# Fitting an antibody to a Streptomyces DsbA family protein

Let's begin with an arginine. It sits on a strand of our target, a DsbA family protein from Streptomyces, and it brings a positive charge to a mostly helical site crowded with glutamates and aspartates.

Here is the target: MSESTTPASPVVLEAWFDLQCPDCFKALDDVRALREKYGERVDVQLRHFPLAKHKHAYAAAQAAEEAFAQGRGWAYAEALLARTEELGERGEPVLLEVARELGLDAEEFDTALIDGRHLLTVDADEAEGKAVKVTGTPTYVIGGERLDGGQSQDGLRARIEEIADRLLAGA

And here is our starting antibody Fv: VH: QVQLVQSGAEVKKPGASVKVSCKAFGYTFTTSYIHWVRQAPGQGLEWVGWIRPRSGTTNYAQKFQGRVTMTRDTSISTAYMELSRLRSDDTAVYYCARSVGSSGRIPPFLYWGQGTMVTVSS VL: DIQMTQSPSSVSASVGDRVTIACRASQSIGLSLNWYQQRPGKAPQLLIYAASLLLSGVPSRFSGSGSGTDFTLTINSLQPEDFATYYCQQSYSSRATFGGGTKLEIK

Modelled complex:
């Protein structure tokens, strides 16, 4: 989140992800490209939608929030998404291993996974995702429009860019 | 266990400045936002702004732009709010409050300081 | 900034009553609405976040509902400790704003 004394609000692109979801790993190419293209004009936000079928997704969402608090949120999310099968098999140890590999404060990170400090954020995201009819991941929301980002990405990034460009022009 | 302890009451004259402190206990200071919220006697809550202690980045309500400065000293886990060019309608209780998380939305204010009464009178 | 309008500004009620407090946002904020209770002389306390999620330890007689621009806090079967002032607050934007408050007084 980029802040100055009185900035105009950026266009918000919500990326509704499950951090144990292999399709969200594939979606990172779009996320990187969009962040590179728009910089601070578009705020690409990680929104948590842990799917019930993914045993460790809820814990992974909390871990990502701690990484954001420590200033390495997207780096953490990307590194974790590269290891979804391992996360599924081994669980919480993987969350801490990724934190250490990125040089995060591992003691604070481990505490954050236990003390529930991020539960409100993850619970609020899940409730809002359901309310805007997110049913799978990845799903994008921009300008009030929900875009399902399943297996095919043909045209998806272009549609997101079209909406973002329209919103930036009207700002 | 999480606790925010604020500095004591202040009495100031119009035109002066006040600096209120908020010391954090029971968590890693740099993992959250510190918000400042004020409440004039008999009135509602008014958000003044926030600071991210890790970076020192701030965001102020439009009304306070140019008069408020929020800072922190991470070595003593303390946030500060300074309000300048005080006038009588700045008389209020000033609260600090903590929210946690930073992925794009500011979480609710779960922990609050006890408040600091600032009285501005001639 | 997003304006939050609360109504009524005050309400008188008796123990056992059901009270509904309204909050309206000047633009859609999805579910990004929190409710706080403030007892006299105390700092506010979070009751409800994400419009309808009760904070752990908050009695089940409190409930929140709504989305978009219109939200309500409902207190069923008022208890003596519920006589306080209630504030809504949007957390949709990076600049939080509060409603004007609703003072709940004993009749």
């Amino acid at each position: 989140m980029s802040e100055s004394t009185t900035p105009a609000s950026p266009v918000v692109l919500e990326a509704w992800f499950d951090l144990q979801c292999p399709d969200c790993f594939k979606a990172l190419d779009d996320v990187r490209a969009l962040r590179e293209k728009y910089g601070e004009r578009v705020d690409v936000q990680l929104r948590h939608f842990p799917l019930a079928k993914h045993k460790h997704a809820y814990a992974a969402a909390q871990a990502a929030e701690e990484a954001f608090a420590q200033g390495r949120g997207w780096a953490y999310a990307e590194a974790l998404l590269a290891r979804t099968e391992e996360l599924g098999e081994r669980g919480e140890p993987v969350l801490l291993e990724v934190a250490r590999e990125l040089g995060l404060d591992a003691e604070e990170f481990d505490t954050a996974l236990i003390d529930g400090r991020h539960l409100l954020t993850v619970d609020a995201d899940e409730a809002e995702g359901k309310a805007v009819k997110v049913t799978g991941t990845p799903t994008y929301v921009i300008g009030g429009e929900r875009l399902d980002g399943g297996q095919s990405q043909d045209g998806l990034r272009a549609r997101i860019e079209e909406i973002a460009d329209r919103l930036l022009a009207g700002a | 266990q999480v606790q925010l302890v604020q500095s004591g009451a202040e009495v100031k004259k119009p035109g002066a400045s006040v600096k209120v402190s908020c010391k954090a206990f029971g968590y890693t200071f740099t993992t959250s936002y510190i918000h400042w919220v004020r409440q004039a006697p008999g009135q509602g809550l008014e958000w003044v702004g926030w600071i991210r202690p890790r970076s020192g980045t701030t965001n102020y309500a439009q009304k306070f732009q140019g008069r408020v400065t929020m800072t922190r000293d991470t070595s003593i886990s303390t946030a500060y709010m300074e309000l300048s060019r005080l006038r009588s309608d700045d008389t209020a209780v000033y609260y600090c409050a903590r929210s946690v998380g930073s992925s794009g939305r500011i979480p609710p204010f779960l922990y609050w300081g006890q408040g600091t009464m600032v009285t501005v009178s001639s | 900034d997003i304006q939050m309008t609360q109504s009524p500004s005050s309400v008188s009620a008796s123990v056992g009553d059901r009270v509904t407090i309204a909050c309206r946002a000047s633009q859609s904020i999805g579910l990004s609405l929190n409710w706080y209770q403030q007892r006299p002389g105390k700092a506010p306390q979070l009751l409800i976040y994400a419009a309808s999620l009760l904070l752990s330890g908050v009695p089940s007689r409190f409930s929140g509902s709504g989305s978009g621009t219109d939200f309500t806090l409902t207190i069923n079967s008022l208890q003596p400790e519920d006589f306080a002032t209630y504030y809504c607050q949007q957390s949709y934007s990076s600049r939080a704003t509060f409603g004007g408050g609703t003072k709940l007084e004993i009749k």

That arginine is target R47. Numbering runs sequentially along each chain, without an antibody scheme, and I'll mark the binder's residues as heavy-chain or light-chain. Every structure and every effect on binding here comes from computation, with nothing measured.

At the start, heavy-chain T28, R54 and S103 hydrogen-bond to target E108, the A69 backbone and E65, respectively, while heavy-chain R105 pairs with target E128. The light chain rests along the target helix around L120, A124 and A127. We compare each mutant with the reference, meaning the best design so far.

## Light-chain G to R at position 30

We change G to R at position 30, in CDR-L1, and get a large predicted gain. The glycine only grazes target E128. The arginine forms salt bridges with target E14 and E128 and lies against V132, which apparently outweighs being close to the positive R47.

Meanwhile, heavy-chain R105 gives up target E128 for a salt bridge with E65 and a hydrogen bond to the L46 backbone, so that rearrangement may contribute too. This mutant becomes the reference.

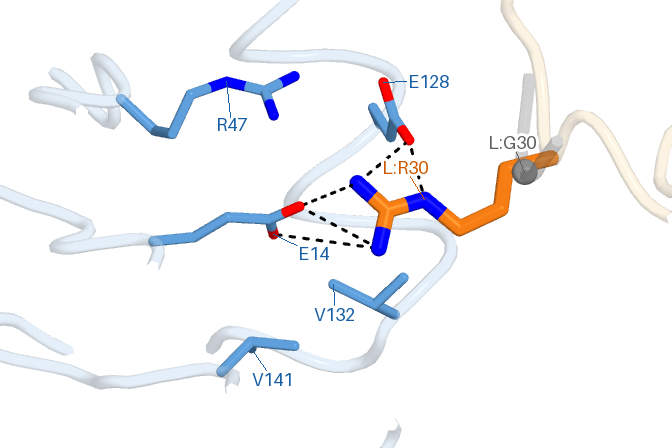
Light-chain G to R at position 30, with the old residue gray, the new one orange, and target E14, R47, E128 and V132 blue. Each close-up shows one of several predicted models, with close polar atoms joined by dashes; the discussion ignores those that don't recur across predictions.

## Heavy-chain R to Y at position 105

With R to Y at position 105, in CDR-H3, the modelled interface deteriorates sharply. The arginine bridges to target E65 and D125, hydrogen-bonds to the L46 backbone and lies against R47. Tyrosine keeps none of this and merely brushes target Q45. A neutral ring seems a poor substitute for a long, charged arm.

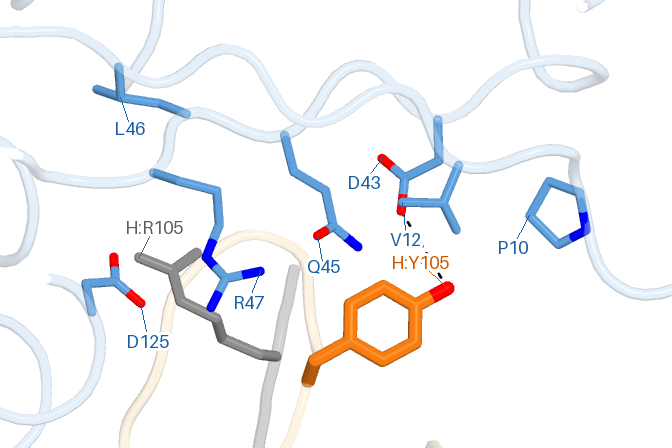
Heavy-chain R to Y at position 105, with target Q45, L46, R47 and D125.

## Heavy-chain S to G at position 102 and P to M at position 107; light-chain S to Q at position 94

Together, these edits score above the reference. In CDR-H3, heavy-chain P107 hardly reaches target T121, whereas methionine settles against both L120 and T121. Heavy-chain position 102 stays in faint contact around target E65 and F68, and light-chain position 94, in CDR-L3, has no lasting contact either way. Heavy-chain R98 also ceases to sit near the like-charged target R117.

The added packing is a plausible cause, but we can't separate the edits. All three go into the new reference.

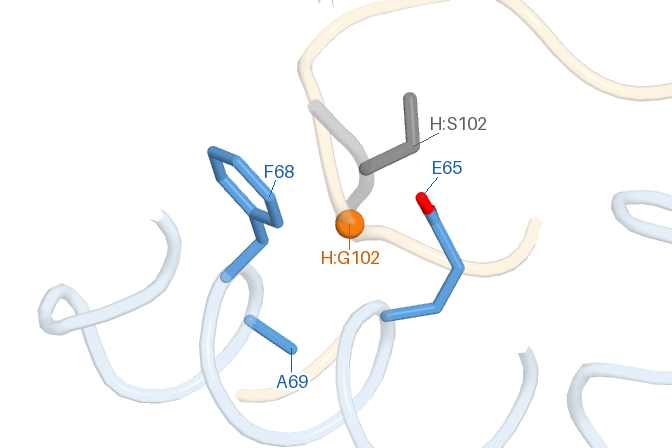
Heavy-chain S to G at position 102, with target E65, F68 and A69.

## Heavy-chain V to M at position 100; light-chain R to Y at position 30 and L to I at position 55

This combination brings a large predicted loss. The CDR-H3 methionine rests on target R117, which valine only skims, and the CDR-L2 isoleucine keeps leucine's contact with target L120. But light-chain Y30 loses the salt bridges to target E14 and E128, and heavy-chain R105 loses its backbone hydrogen bond. I suspect the missing charge most.

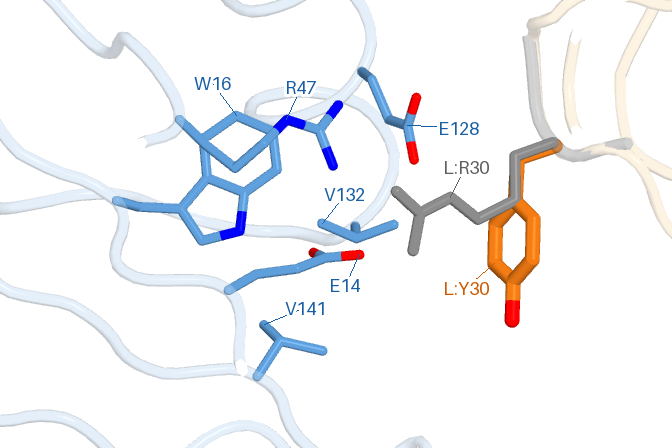
Light-chain R to Y at position 30, with target E14, R47, E128 and V132.

## Heavy-chain V to P at position 100

The edit V to P at position 100 scores about level with the reference. Both residues make only glancing contact with target R117, H118 and T121, so this part of CDR-H3 appears to tolerate a rigid ring without profiting from it. The valine stays.

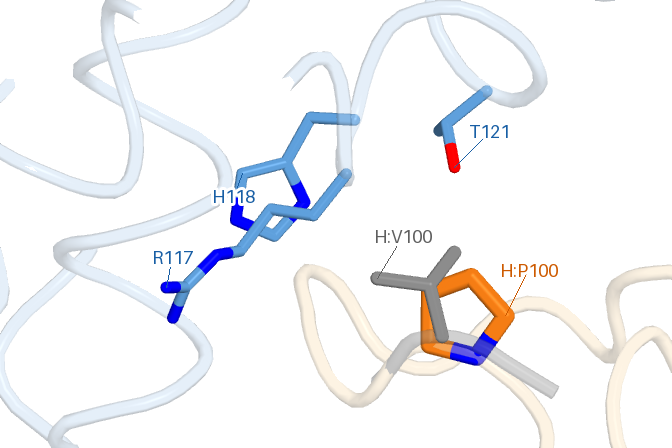
Heavy-chain V to P at position 100, with target R117, H118 and T121.

## Heavy-chain T to V at position 31 and R to F at position 105; light-chain Y to H at position 49

Here the mutant scores far below the reference. The CDR-H1 valine gains packing against target E108, while the framework histidine keeps tyrosine's contact with target L120 but drops A124. Heavy-chain F105 lies against target Q45 and R47, yet its ring can supply neither salt bridges nor the hydrogen bond. That echoes the tyrosine result at this position, although the other edits may share the blame.

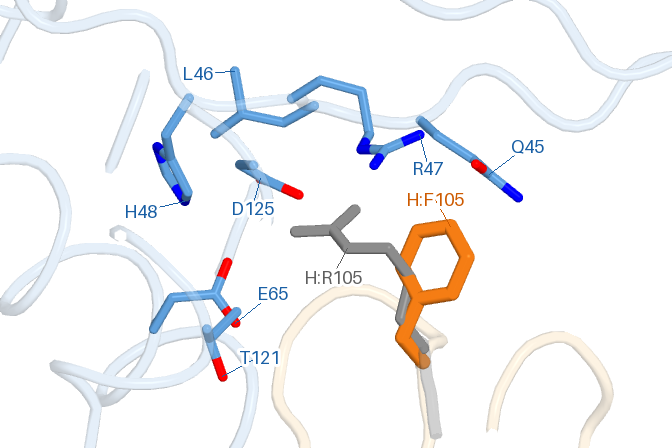
Heavy-chain R to F at position 105, with target Q45, R47, E65 and D125.

## Heavy-chain R to K at position 52

Changing R to K at position 52, in CDR-H2, leaves the prediction essentially unchanged. Arginine only brushes target F68 and A69, and lysine makes no stable contact, so there is probably little to lose. We keep the reference.

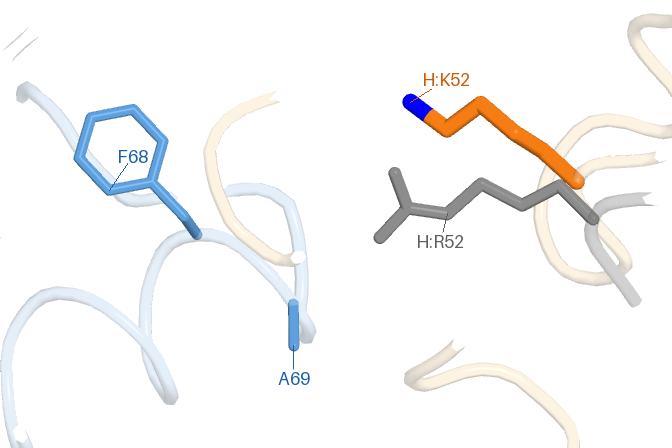
Heavy-chain R to K at position 52, with target F68 and A69.

## Light-chain L to D at position 53

Now take L to D at position 53, in CDR-L2: the predicted loss is large. Leucine lies against target D123, whereas aspartate scarcely reaches D123 or A127. We have put an acid beside an acid and removed nonpolar surface, and both probably hurt. The effect spreads, too: heavy-chain M107 comes off target L120, and light-chain Y49 comes off target A124.

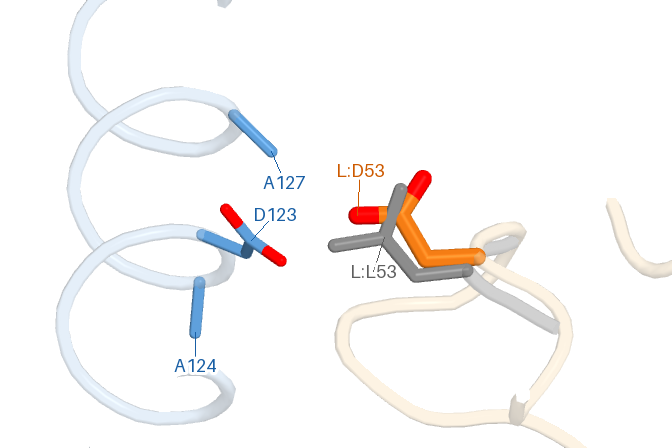
Light-chain L to D at position 53, with target D123, A124 and A127.

## Heavy-chain R to E at position 105

Reverse the charge, R to E at position 105, and the modelled interface deteriorates greatly. Glutamate does form a salt bridge with target R47. However, it gives up the links to target E65, D125 and L46 and lands near the negative E128. The pose shifts, with heavy-chain S103 taking up the target L46 backbone. The surrounding acids seem to matter more than that nearby positive charge.

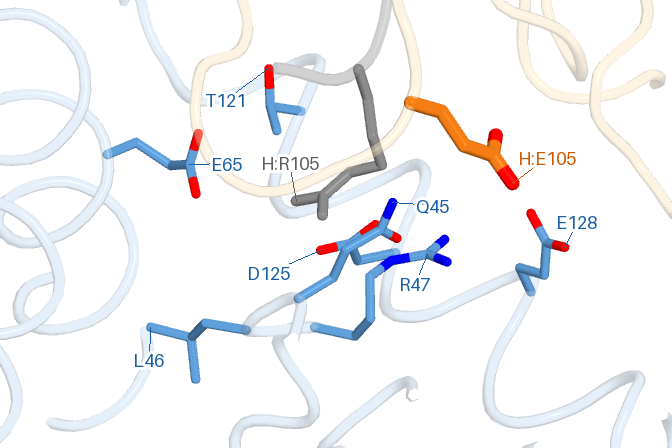
Heavy-chain R to E at position 105, with target R47, E65, D125 and E128.

## Heavy-chain R to Q at position 105

With R to Q at position 105, the mutant scores below the reference. Glutamine trades arginine's salt bridges and hydrogen bond for faint contact with target Q45, R47 and E128, and the backbone of heavy-chain S103 loses its bond to target E65. Polarity alone appears insufficient.

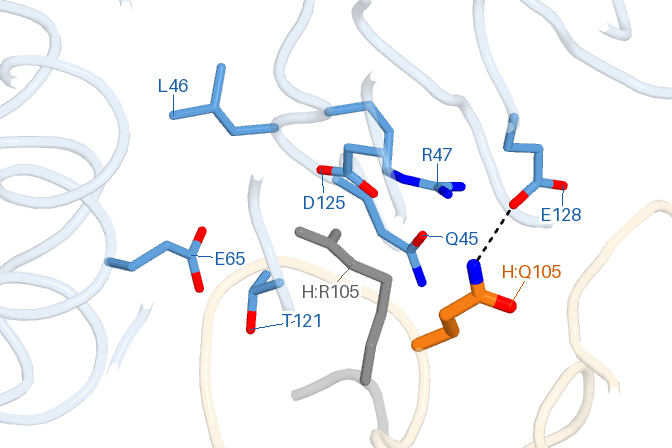
Heavy-chain R to Q at position 105, with target Q45, R47, E65 and E128.

## Heavy-chain R to Y at position 52; light-chain R to S at position 30 and L to V at position 55

A large predicted loss follows these edits. Heavy-chain Y52 gains a hydrogen bond to the target A69 backbone. But light-chain S30, short and neutral, cannot keep the salt bridges to target E14 and E128, and light-chain V55 no longer holds target L120. The light-chain losses presumably outweigh the new bond.

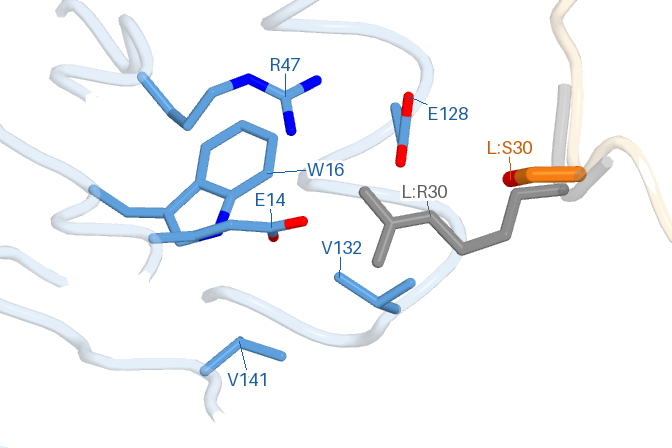
Light-chain R to S at position 30, with target E14, R47, E128 and V132.

## Light-chain R to Y at position 30, L to I at position 53 and L to N at position 55

This mutant scores far below the reference. Light-chain I53 keeps target D123 and adds A127, and light-chain Y49 gains a hydrogen bond to target D123. Against that, light-chain Y30 forfeits arginine's salt bridges, light-chain N55 leaves target L120, and heavy-chain R105 releases the target L46 backbone. Again, the new contacts seem unable to pay for the missing ones.

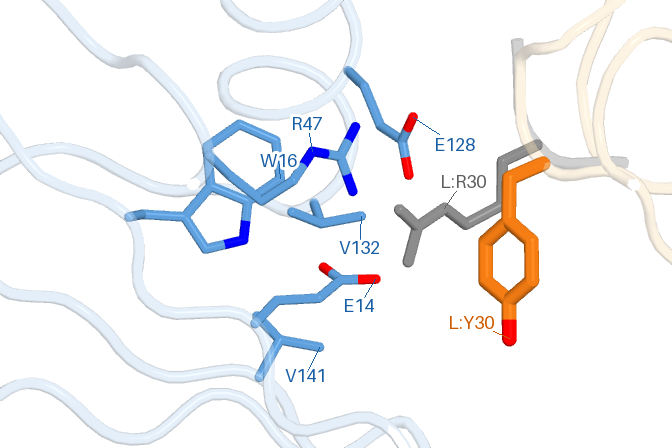
Light-chain R to Y at position 30, with target E14, W16, E128 and V132.

## Heavy-chain T to E at position 28 and P to V at position 108; light-chain R to K at position 30

With these edits, the modelled interface deteriorates severely. The antibody cannot be placed reliably, so we have no new contacts to explain why. In the reference, heavy-chain T28, in CDR-H1, hydrogen-bonds to target E108, where a glutamate might be repelled. Heavy-chain P108 has no stable contact but could shape CDR-H3. Whether lysine alone could replace light-chain R30 remains open.

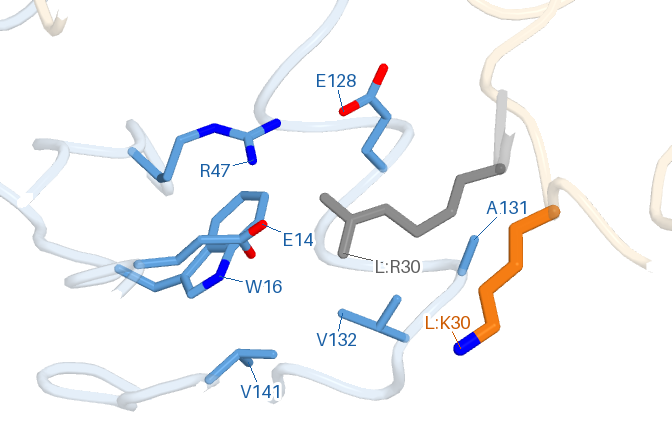
Light-chain R to K at position 30, with target E14, R47, E128 and V132.

## Heavy-chain R to N at position 105

The edit R to N at position 105 gives a predicted loss. Asparagine hydrogen-bonds to target E128, and heavy-chain S103 picks up the target L46 backbone. These bonds apparently fall short of replacing arginine's salt bridges with target E65 and D125.

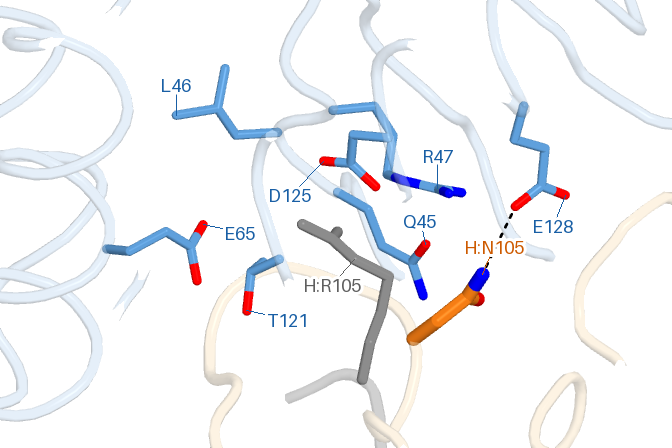
Heavy-chain R to N at position 105, with target L46, E65, D125 and E128.

## The design and what this target wants

Our best design is the third mutant, which scores far above the start. It carries light-chain G to R at position 30 and S to Q at position 94, plus heavy-chain S to G at position 102 and P to M at position 107. Its interface is predicted with confidence, although real binding is untested.

Here is its sequence: VH: QVQLVQSGAEVKKPGASVKVSCKAFGYTFTTSYIHWVRQAPGQGLEWVGWIRPRSGTTNYAQKFQGRVTMTRDTSISTAYMELSRLRSDDTAVYYCARSVGGSGRIMPFLYWGQGTMVTVSS VL: DIQMTQSPSSVSASVGDRVTIACRASQSIRLSLNWYQQRPGKAPQLLIYAASLLLSGVPSRFSGSGSGTDFTLTINSLQPEDFATYYCQQSYSQRATFGGGTKLEIK

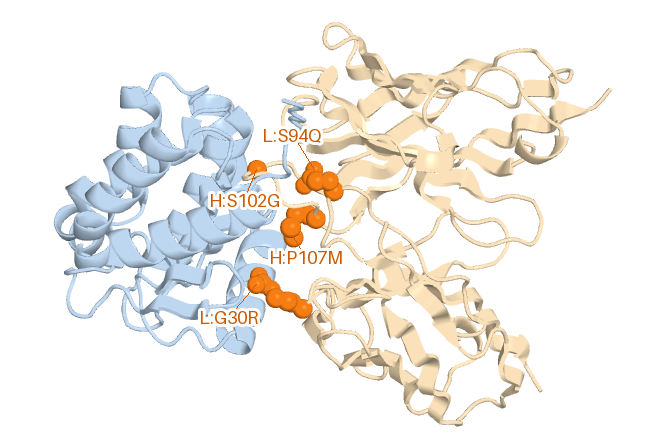
The whole final complex, with the target pale blue, the binder pale orange and the side chains that differ from the start as orange spheres.

So what do the predictions favor? Above all, they favor long, positive side chains that reach the target's acids: arginine at light-chain position 30 for target E14 and E128, and arginine at heavy-chain position 105 for target E65 and D125.

Along the helix carrying target L120 and D123, they favor nonpolar packing from light-chain L53, probably helped by light-chain Y49 and L55 and heavy-chain M107, which are only ever edited in combination. Heavy-chain T28, R54 and S103 supply hydrogen bonds, while heavy-chain positions 52 and 100 tolerate the single edits tried.

And the predictions advise against an acid beside target D123, against exchanging either key arginine for a neutral residue, and against chasing target R47 with a negative charge at the expense of the acids around it.